# Nanobody variants against a Bacillota replicative DNA helicase

The target is a replicative DNA helicase from Bacillota, possibly a single domain of it: MQYTDAEAALIGGLISTYFFQPAVSASLKDAYSRVLEHLHQNALTSSDLQQIRKAVNFLMPMCQANRQTQRELMGVNARTTALLNGSR

The starting nanobody (VHH) has 123 residues: EVQLLESGGGEVQPGGSLRLSCAASGFTHYYLEESWYRQAPGKQREWVSTITFDGKIDYAESVKGRFTISRDNAKNTLYLQMSSLRAEDTAVYYCAKLFAILDDGTFRFKEYWGQGTLVTVKP

In silico complex, binder last:
């Protein structure tokens, strides 16, 4: 089980757009660079999945004017929960 | 529009303690990073401590074990508990917060600074 291509693109796009702004610390950029690398390699760990959830939950209120994006992020959270549970 | 106000500075003897506060007004909940900095007379501003949106905390080596950063999101306030104070801790202490703003339909993070509070540790 893995993210769909659309889900992976949304996750990657949001992290790149918001967490790589110049004012963001190098430490936080480094943490999310590793998440993006693992996402592209289809090698996400449980730690990566928890970091994705934290980022999505932080960003979701900022998307309040875009119901389609909010619905897509809710779908990402549901997928993340399923992946953390190991499909059991 | 975000305004940061530090308080809690003052004079203290070596080995003493102070708690600094940084109250924020304006927008409330989208701080990616919150930090303390300090500037001693004649020196460059130096980083002291940071807490991230997901609760990770880090300290400069010179204050590790003596200072504790914390926050109270309900009061929109950042704290620095300082203990075992030394003469070299004498400085103006500043809070800084990396805050989300909406700029033409796009969220950006912008750093805001308080005006500082003076801590003096007597010789």
């Amino acid at each position: 089980m893995q993210y769909t291509d659309a889900e992976a693109a949304l996750i990657g796009g949001l992290i790149s757009t918001y967490f790589f702004q110049p004012a963001v610390s190098a430490s936080l950029k480094d943490a999310y660079s590793r998440v993006l690398e693992h996402l592209h390699q289809n090698a996400l760990t449980s730690s990566d999945l928890q970091q994705i959830r934290k980022a999505v939950n932080f960003l979701m209120p900022m998307c309040q004017a875009n119901r389609q994006t909010q619905r897509e992020l809710m779908g990402v959270n549901a997928r993340t929960t399923a992946l953390l549970n190991g499909s059991r | 529009e975000v305004q940061l106000l530090e308080s809690g500075g003052g004079e203290v003897q070596p080995g003493g303690s102070l708690r600094l506060s940084c109250a924020a007004s304006g927008f409330t909940h989208y701080y990616l990073e919150e930090s303390w900095y300090r500037q001693a007379p004649g020196k460059q501003r130096e980083w002291v401590s940071t807490i991230t949106f997901d609760g990770k905390i880090d300290y400069a080596e010179s204050v590790k074990g003596r200072f504790t950063i914390s926050r109270d999101n309900a009061k929109n306030t950042l704290y620095l508990q300082m203990s075992s104070l030394r003469a070299e801790d004498t400085a103006v202490y500043y809070c800084a917060k990396l805050f989300a703003i909406l700029d033409d339909g796009t969220f950006r993070f912008k750093e805001y600074w308080g005006q500082g509070t003076l801590v003096t540790v007597k010789p």

Numbering runs sequentially along each chain and follows no antibody scheme. The target site is largely helical and hydrophobic, built around Y18, F19, L28, F58, P61 and M62. Target K54 adds a positive charge, and a loop carrying Q21, A23, V24 and S25 offers hydrogen-bond partners.

The starting nanobody meets this site with Y30, L32 and E33 in CDR1, F53 and D54 in CDR2, and L98, A100, F107 and F109 in CDR3. Each step edits the best design so far, called the template, and is compared with it. All structures are predicted, and the binding outcomes are computed from them rather than measured.

## Step 1: L32I

L32I in CDR1 is predicted to be strongly deleterious. In the template, L32 sits among target F19, V24, L28 and F58, whereas the variant cannot be placed reliably on the target. Isoleucine is just as large but branches closer to the backbone, so this hydrophobic patch probably selects for shape. The template keeps L32.

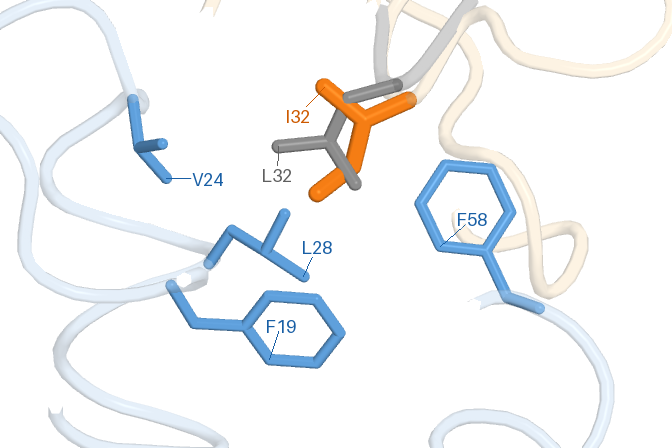
L32I beside target F19, V24, L28 and F58, with the old side chain in gray, the new one in orange and target residues in blue. Dashes in these pictures mark polar contacts in a single prediction; a bond that most other predictions lack is treated as absent in the text.

## Step 2: E33S

With E33S in CDR1, predicted affinity is far lower. E33 hydrogen-bonds to the backbone and side chain of target S25 and lies against target L28. The variant has no dependable binding geometry, plausibly because serine is too short to reach those partners. E33 stays.

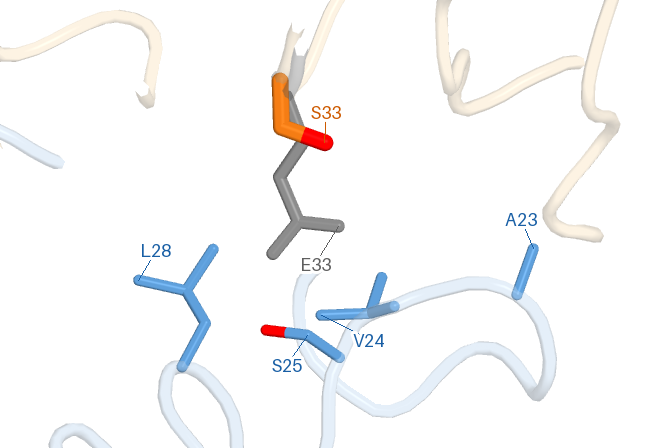
E33S, overlaid on the template's pose, with target A23, V24, S25 and L28.

## Step 3: D54N

The CDR2 edit D54N is predicted to impair binding severely. Binder D54 rests against target K54, and with asparagine no convincing complex forms in the model. The edit preserves size but removes a negative charge, which suggests that attraction to the lysine matters. It is not carried forward.

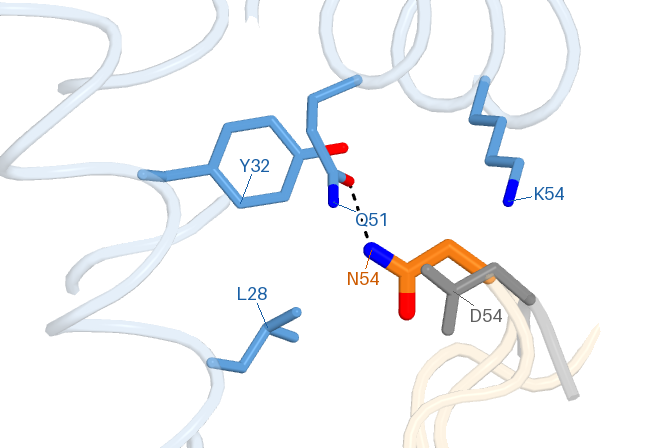
D54N with target L28, Y32, Q51 and K54.

## Step 4: E33D

E33D underperforms in silico by a wide margin. Aspartate keeps the charge of glutamate but is one methylene shorter, and the variant's placement is uncertain. Charge alone therefore appears insufficient, and the carboxylate probably has to reach target S25. The template is unchanged.

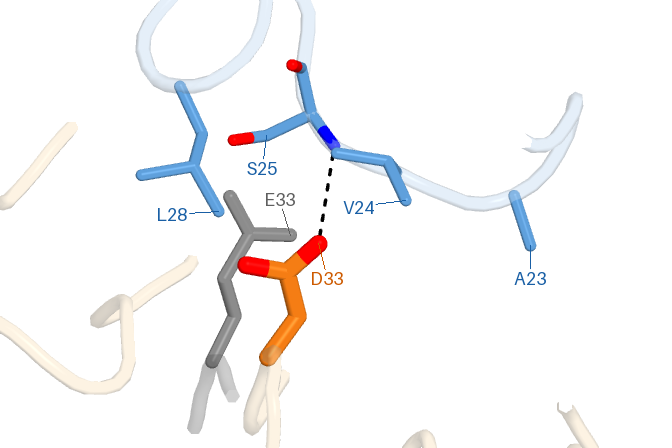
E33D with target A23, V24, S25 and L28.

## Step 5: Y31F

Y31F in CDR1 is predicted to be neutral. Either ring only grazes target F58, so the tyrosine hydroxyl seems to contribute little. The backbone hydrogen bonds from binder F107 and F109 to target Q21 disappear in this model, with no evident cost. The template retains Y31.

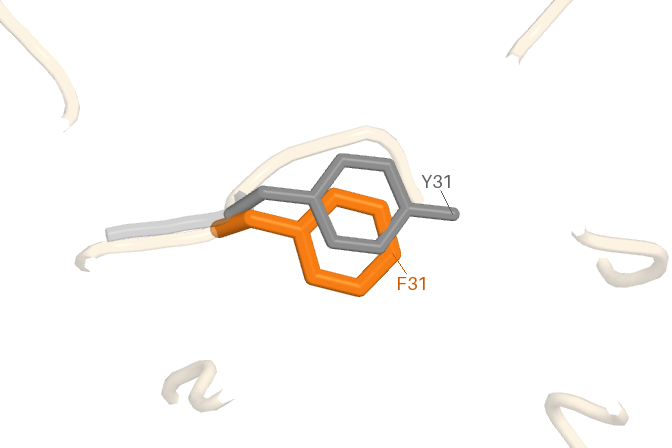
Y31F, with no target residue near enough to draw.

## Step 6: T52Y

T52Y in CDR2 is predicted to improve binding. Threonine makes no consistent contact with the target, while tyrosine hydrogen-bonds to target S27 and packs against target L28. The longer side chain likely bridges a gap, offering a ring to the leucine and a hydroxyl to the serine. This variant becomes the template.

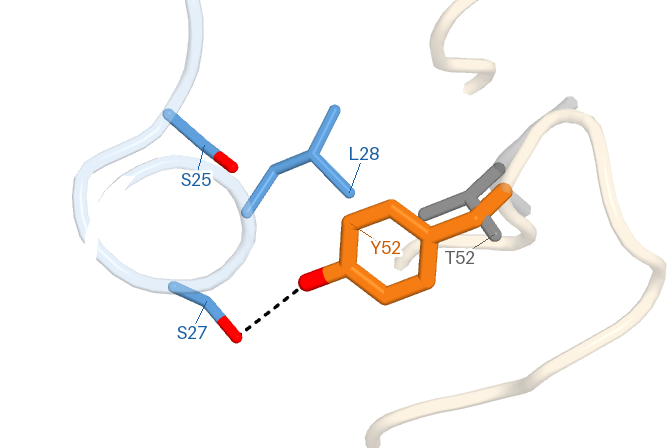
T52Y with target S25, S27 and L28.

## Step 7: Y30F and F109L

Together, Y30F and F109L have a strongly negative predicted effect. In CDR1, Y30 contacts target F58 and M62, while F30 contacts P61 and M62. In CDR3, F109 lies against target Y18, F58 and M62 and makes a backbone hydrogen bond to Q21, whereas L109 merely rests on Q21. Lost aromatic packing is a plausible cause, although the edits are not tested separately. Neither is kept.

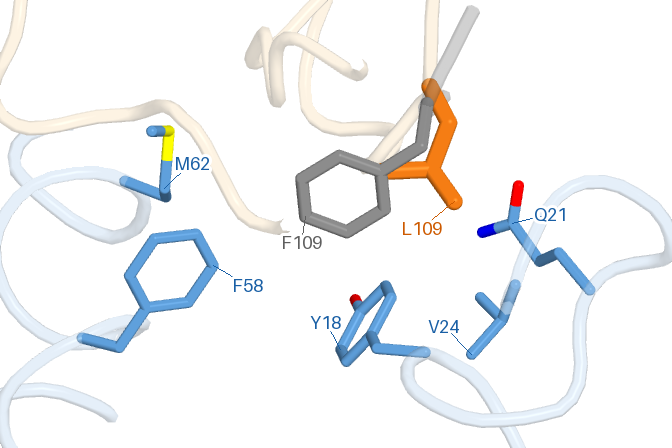
F109L with target Y18, Q21, V24, F58 and M62.

## Step 8: E33G and K56R

The pair E33G and K56R is predicted to be highly deleterious. No reliable complex is obtained. Glycine removes the side chain that bonds to target S25, while arginine preserves the charge of a CDR2 lysine that only brushes target Q51. The earlier edits at position 33 make E33G the likelier cause, but K56R cannot be excluded. Both are dropped.

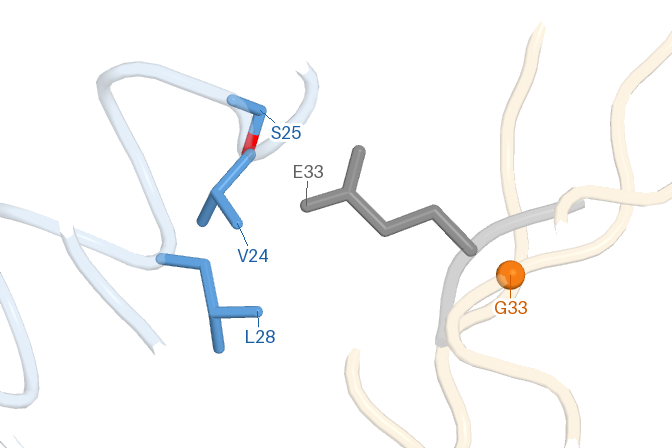
E33G with target V24, S25 and L28.

## Step 9: F109G

Predicted affinity is much lower with F109G. Glycine deletes the ring that covers target Y18, F58 and M62, and the model no longer settles on a binding mode. Added flexibility in CDR3 may compound the loss of hydrophobic contact. F109 remains in the template.

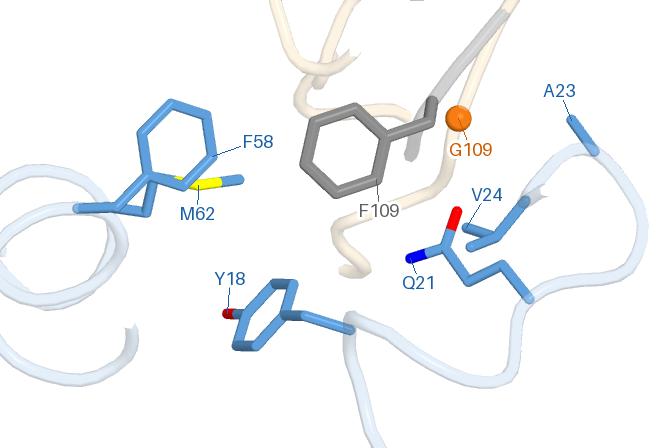
F109G, overlaid on the template's pose, with target Y18, Q21, A23, V24, F58 and M62.

## Step 10: D54W and A100Q

Combining D54W with A100Q is predicted to impair binding greatly. Tryptophan replaces the small acid beside target K54, and glutamine puts a longer, polar group where the CDR3 alanine touches target M62. Either could disturb the fit, and the modelled complex is too uncertain to tell which. Neither edit is adopted.

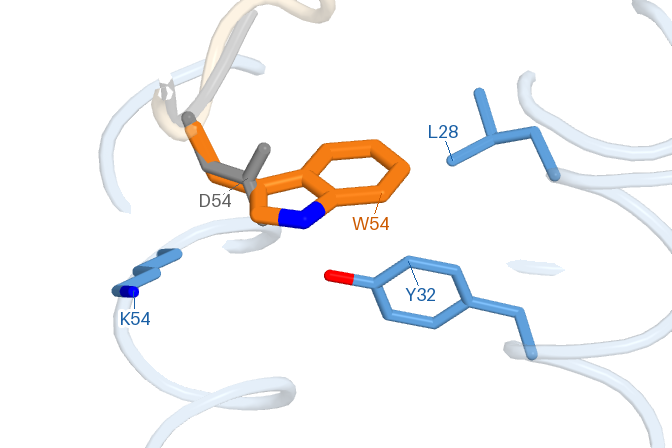
D54W, overlaid on the template's pose, with target L28, Y32 and K54.

## Step 11: F109T

F109T underperforms the template in silico. Threonine touches only target Q21, giving up the backbone hydrogen bond to it and the packing against target Y18, F58 and M62. Binder L32 also loses target V24, and binder F107 loses its bond to Q21. A new contact between binder A100 and target F58 apparently cannot make up for the missing ring. The template stands.

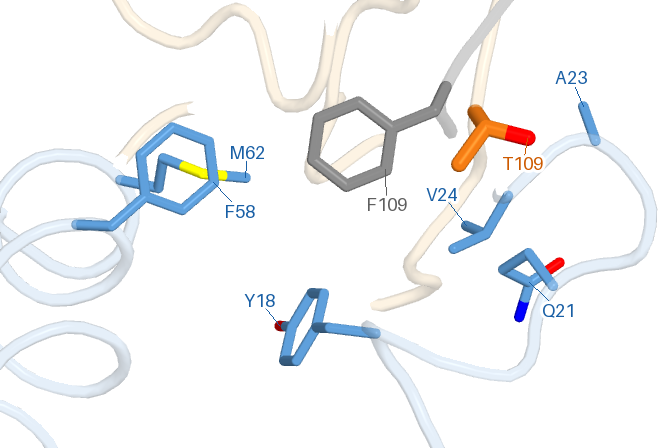
F109T with target Y18, Q21, A23, V24, F58 and M62.

## Step 12: Y30W and Y31I

Together, Y30W and Y31I have a positive predicted effect. W30 keeps the tyrosine's contacts with target F58 and M62 and extends to P61, while I31, like Y31, only skims target F58. The broader indole may cover this nonpolar surface better, but the gain belongs to the pair. Both edits enter the template.

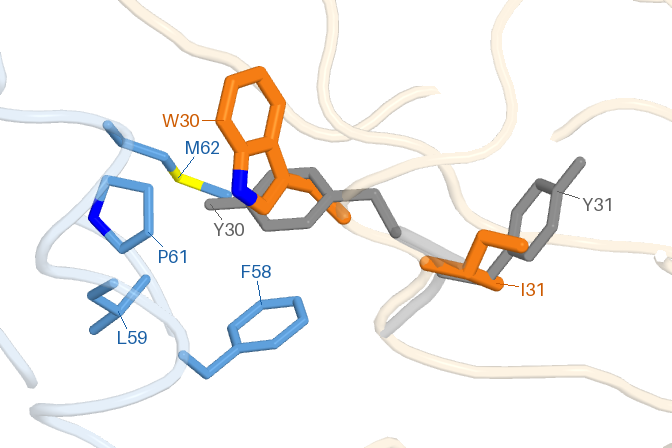
Y30W and Y31I with target F58, L59, P61 and M62.

## Step 13: I31P

I31P is predicted to be beneficial. Position 31 has only marginal contact with target F58 before and after, so direct packing does not explain the result. Nearby, binder H29 takes over the contacts with target P61 and M62 from W30. Proline restricts the backbone and may hold CDR1 in a more suitable shape. The template now carries W30, P31 and Y52.

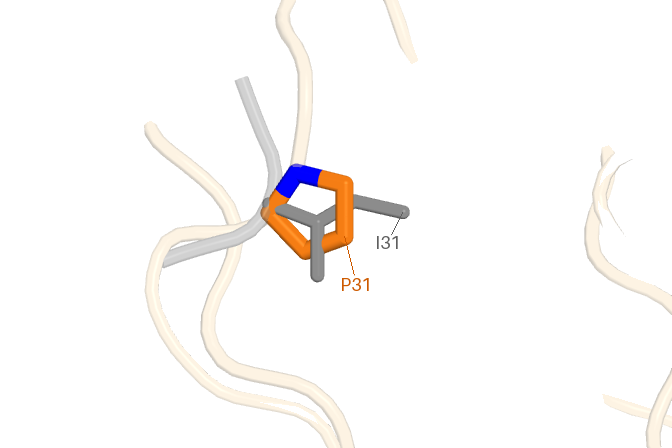
I31P, with no target residue near enough to draw.

## Step 14: D54W and L98Y

The variant with D54W and L98Y has far lower predicted affinity. In the template, D54 adjoins target K54, and L98 in CDR3 fits against target A23 and V24. With large aromatics at both positions, the nanobody finds no trustworthy placement. Crowding or the lost charge could be responsible, and both edits are discarded.

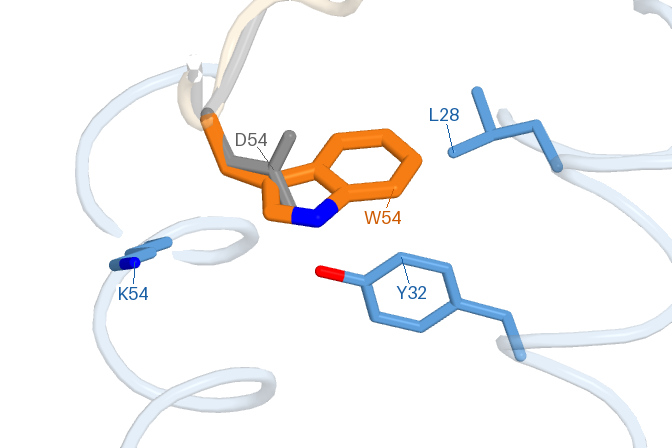
D54W, overlaid on the template's pose, with target L28, Y32 and K54.

## Step 15: A100L

A100L is predicted to be deleterious. Leucine keeps the alanine's contact with target M62 and adds target Y18. Binder E33, F107 and F109 gain contacts with target L28, Y18 and V24, respectively, but F109 loses M62. The contacts do not clearly explain the decline, though the larger side chain may nudge F109 out of its preferred position. A100 is retained.

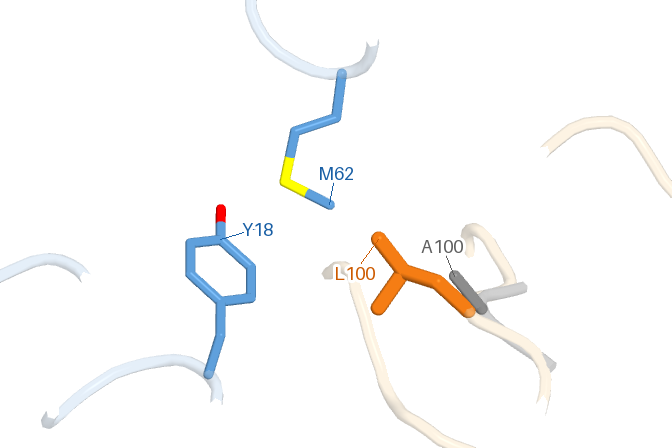
A100L with target Y18 and M62.

## Step 16: H29N and F109Q

H29N with F109Q underperforms heavily in silico. Polar amides replace the histidine ring on target P61 and M62 and the phenyl ring on target Y18, F58 and M62, and no credible complex results. Amides probably suit this nonpolar surface poorly, although the share of each edit is unknown. Neither is carried forward.

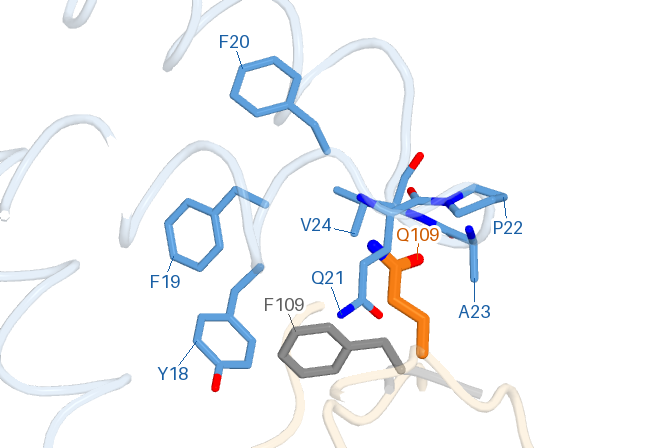
F109Q, overlaid on the template's pose, with target residues Y18 through V24.

## Step 17: E33Y

For E33Y, the predicted effect is sharply negative. The carboxylate that bonds to target S25 gives way to a bulky, neutral ring, leaving the binding geometry unresolved. Tyrosine can form hydrogen bonds, but presumably not with the geometry that glutamate provides here. The template keeps E33.

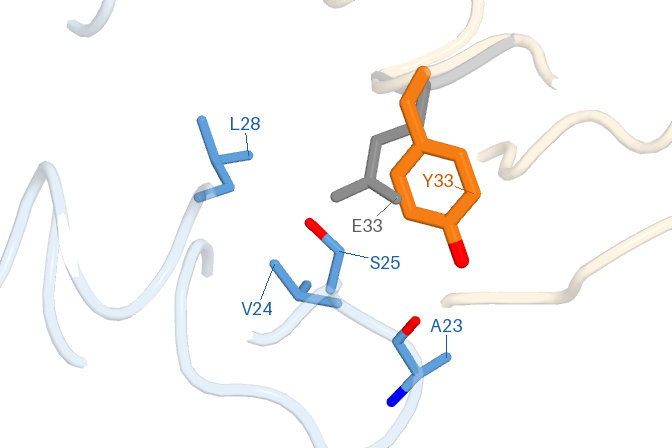
E33Y, overlaid on the template's pose, with target A23, V24, S25 and L28.

## Step 18: E33N and T106V

E33N and T106V are jointly predicted to impair binding severely. The variant cannot be positioned with confidence. Asparagine lacks the length and charge of the glutamate that reaches target S25, whereas T106 in CDR3 has no persistent target contact to lose. E33N is the more plausible cause, though it is not isolated. Both edits are set aside.

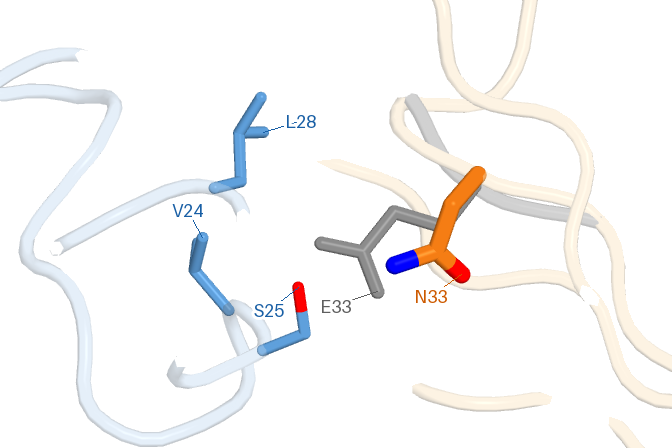
E33N with target V24, S25 and L28.

## Final design: Y30W, Y31P and T52Y

The best design of the series is the template from step 13: EVQLLESGGGEVQPGGSLRLSCAASGFTHWPLEESWYRQAPGKQREWVSTIYFDGKIDYAESVKGRFTISRDNAKNTLYLQMSSLRAEDTAVYYCAKLFAILDDGTFRFKEYWGQGTLVTVKP

It far outperforms the starting design in silico, and its interface is predicted with confidence. In that model, binder D58 joins Y52 in hydrogen-bonding to target S27.

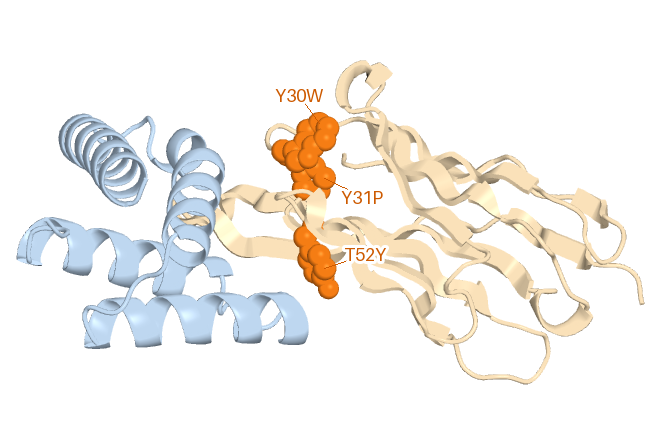
The final complex, with the target in pale blue, the binder in pale orange and side chains that differ from the start as orange spheres.

## What this target wants from a binder

The predictions favor a closely fitted hydrophobic center. Binder L32 lies against target F19, V24, L28 and F58, and the aromatic ring of binder F109 covers target Y18, F58 and M62. Binder F53 and F107 also contribute packing, although neither is varied, and L98 meets the target loop at A23 and V24.

Around this center, the models favor specific polar partners: glutamate at binder position 33 for target S25, aspartate at 54 beside target K54, and tyrosine at 52 to reach target S27 and L28. In CDR1 they prefer tryptophan at 30 with proline at 31, a combination that places binder H29 on target P61 and M62.

The predictions argue against shortening or replacing binder E33, neutralizing D54, introducing a beta branch at 32, removing the ring at 109 or enlarging A100. Even conservative edits at 32, 33 and 54 carry large predicted costs, while the predicted gains come from positions at the edge of the interface.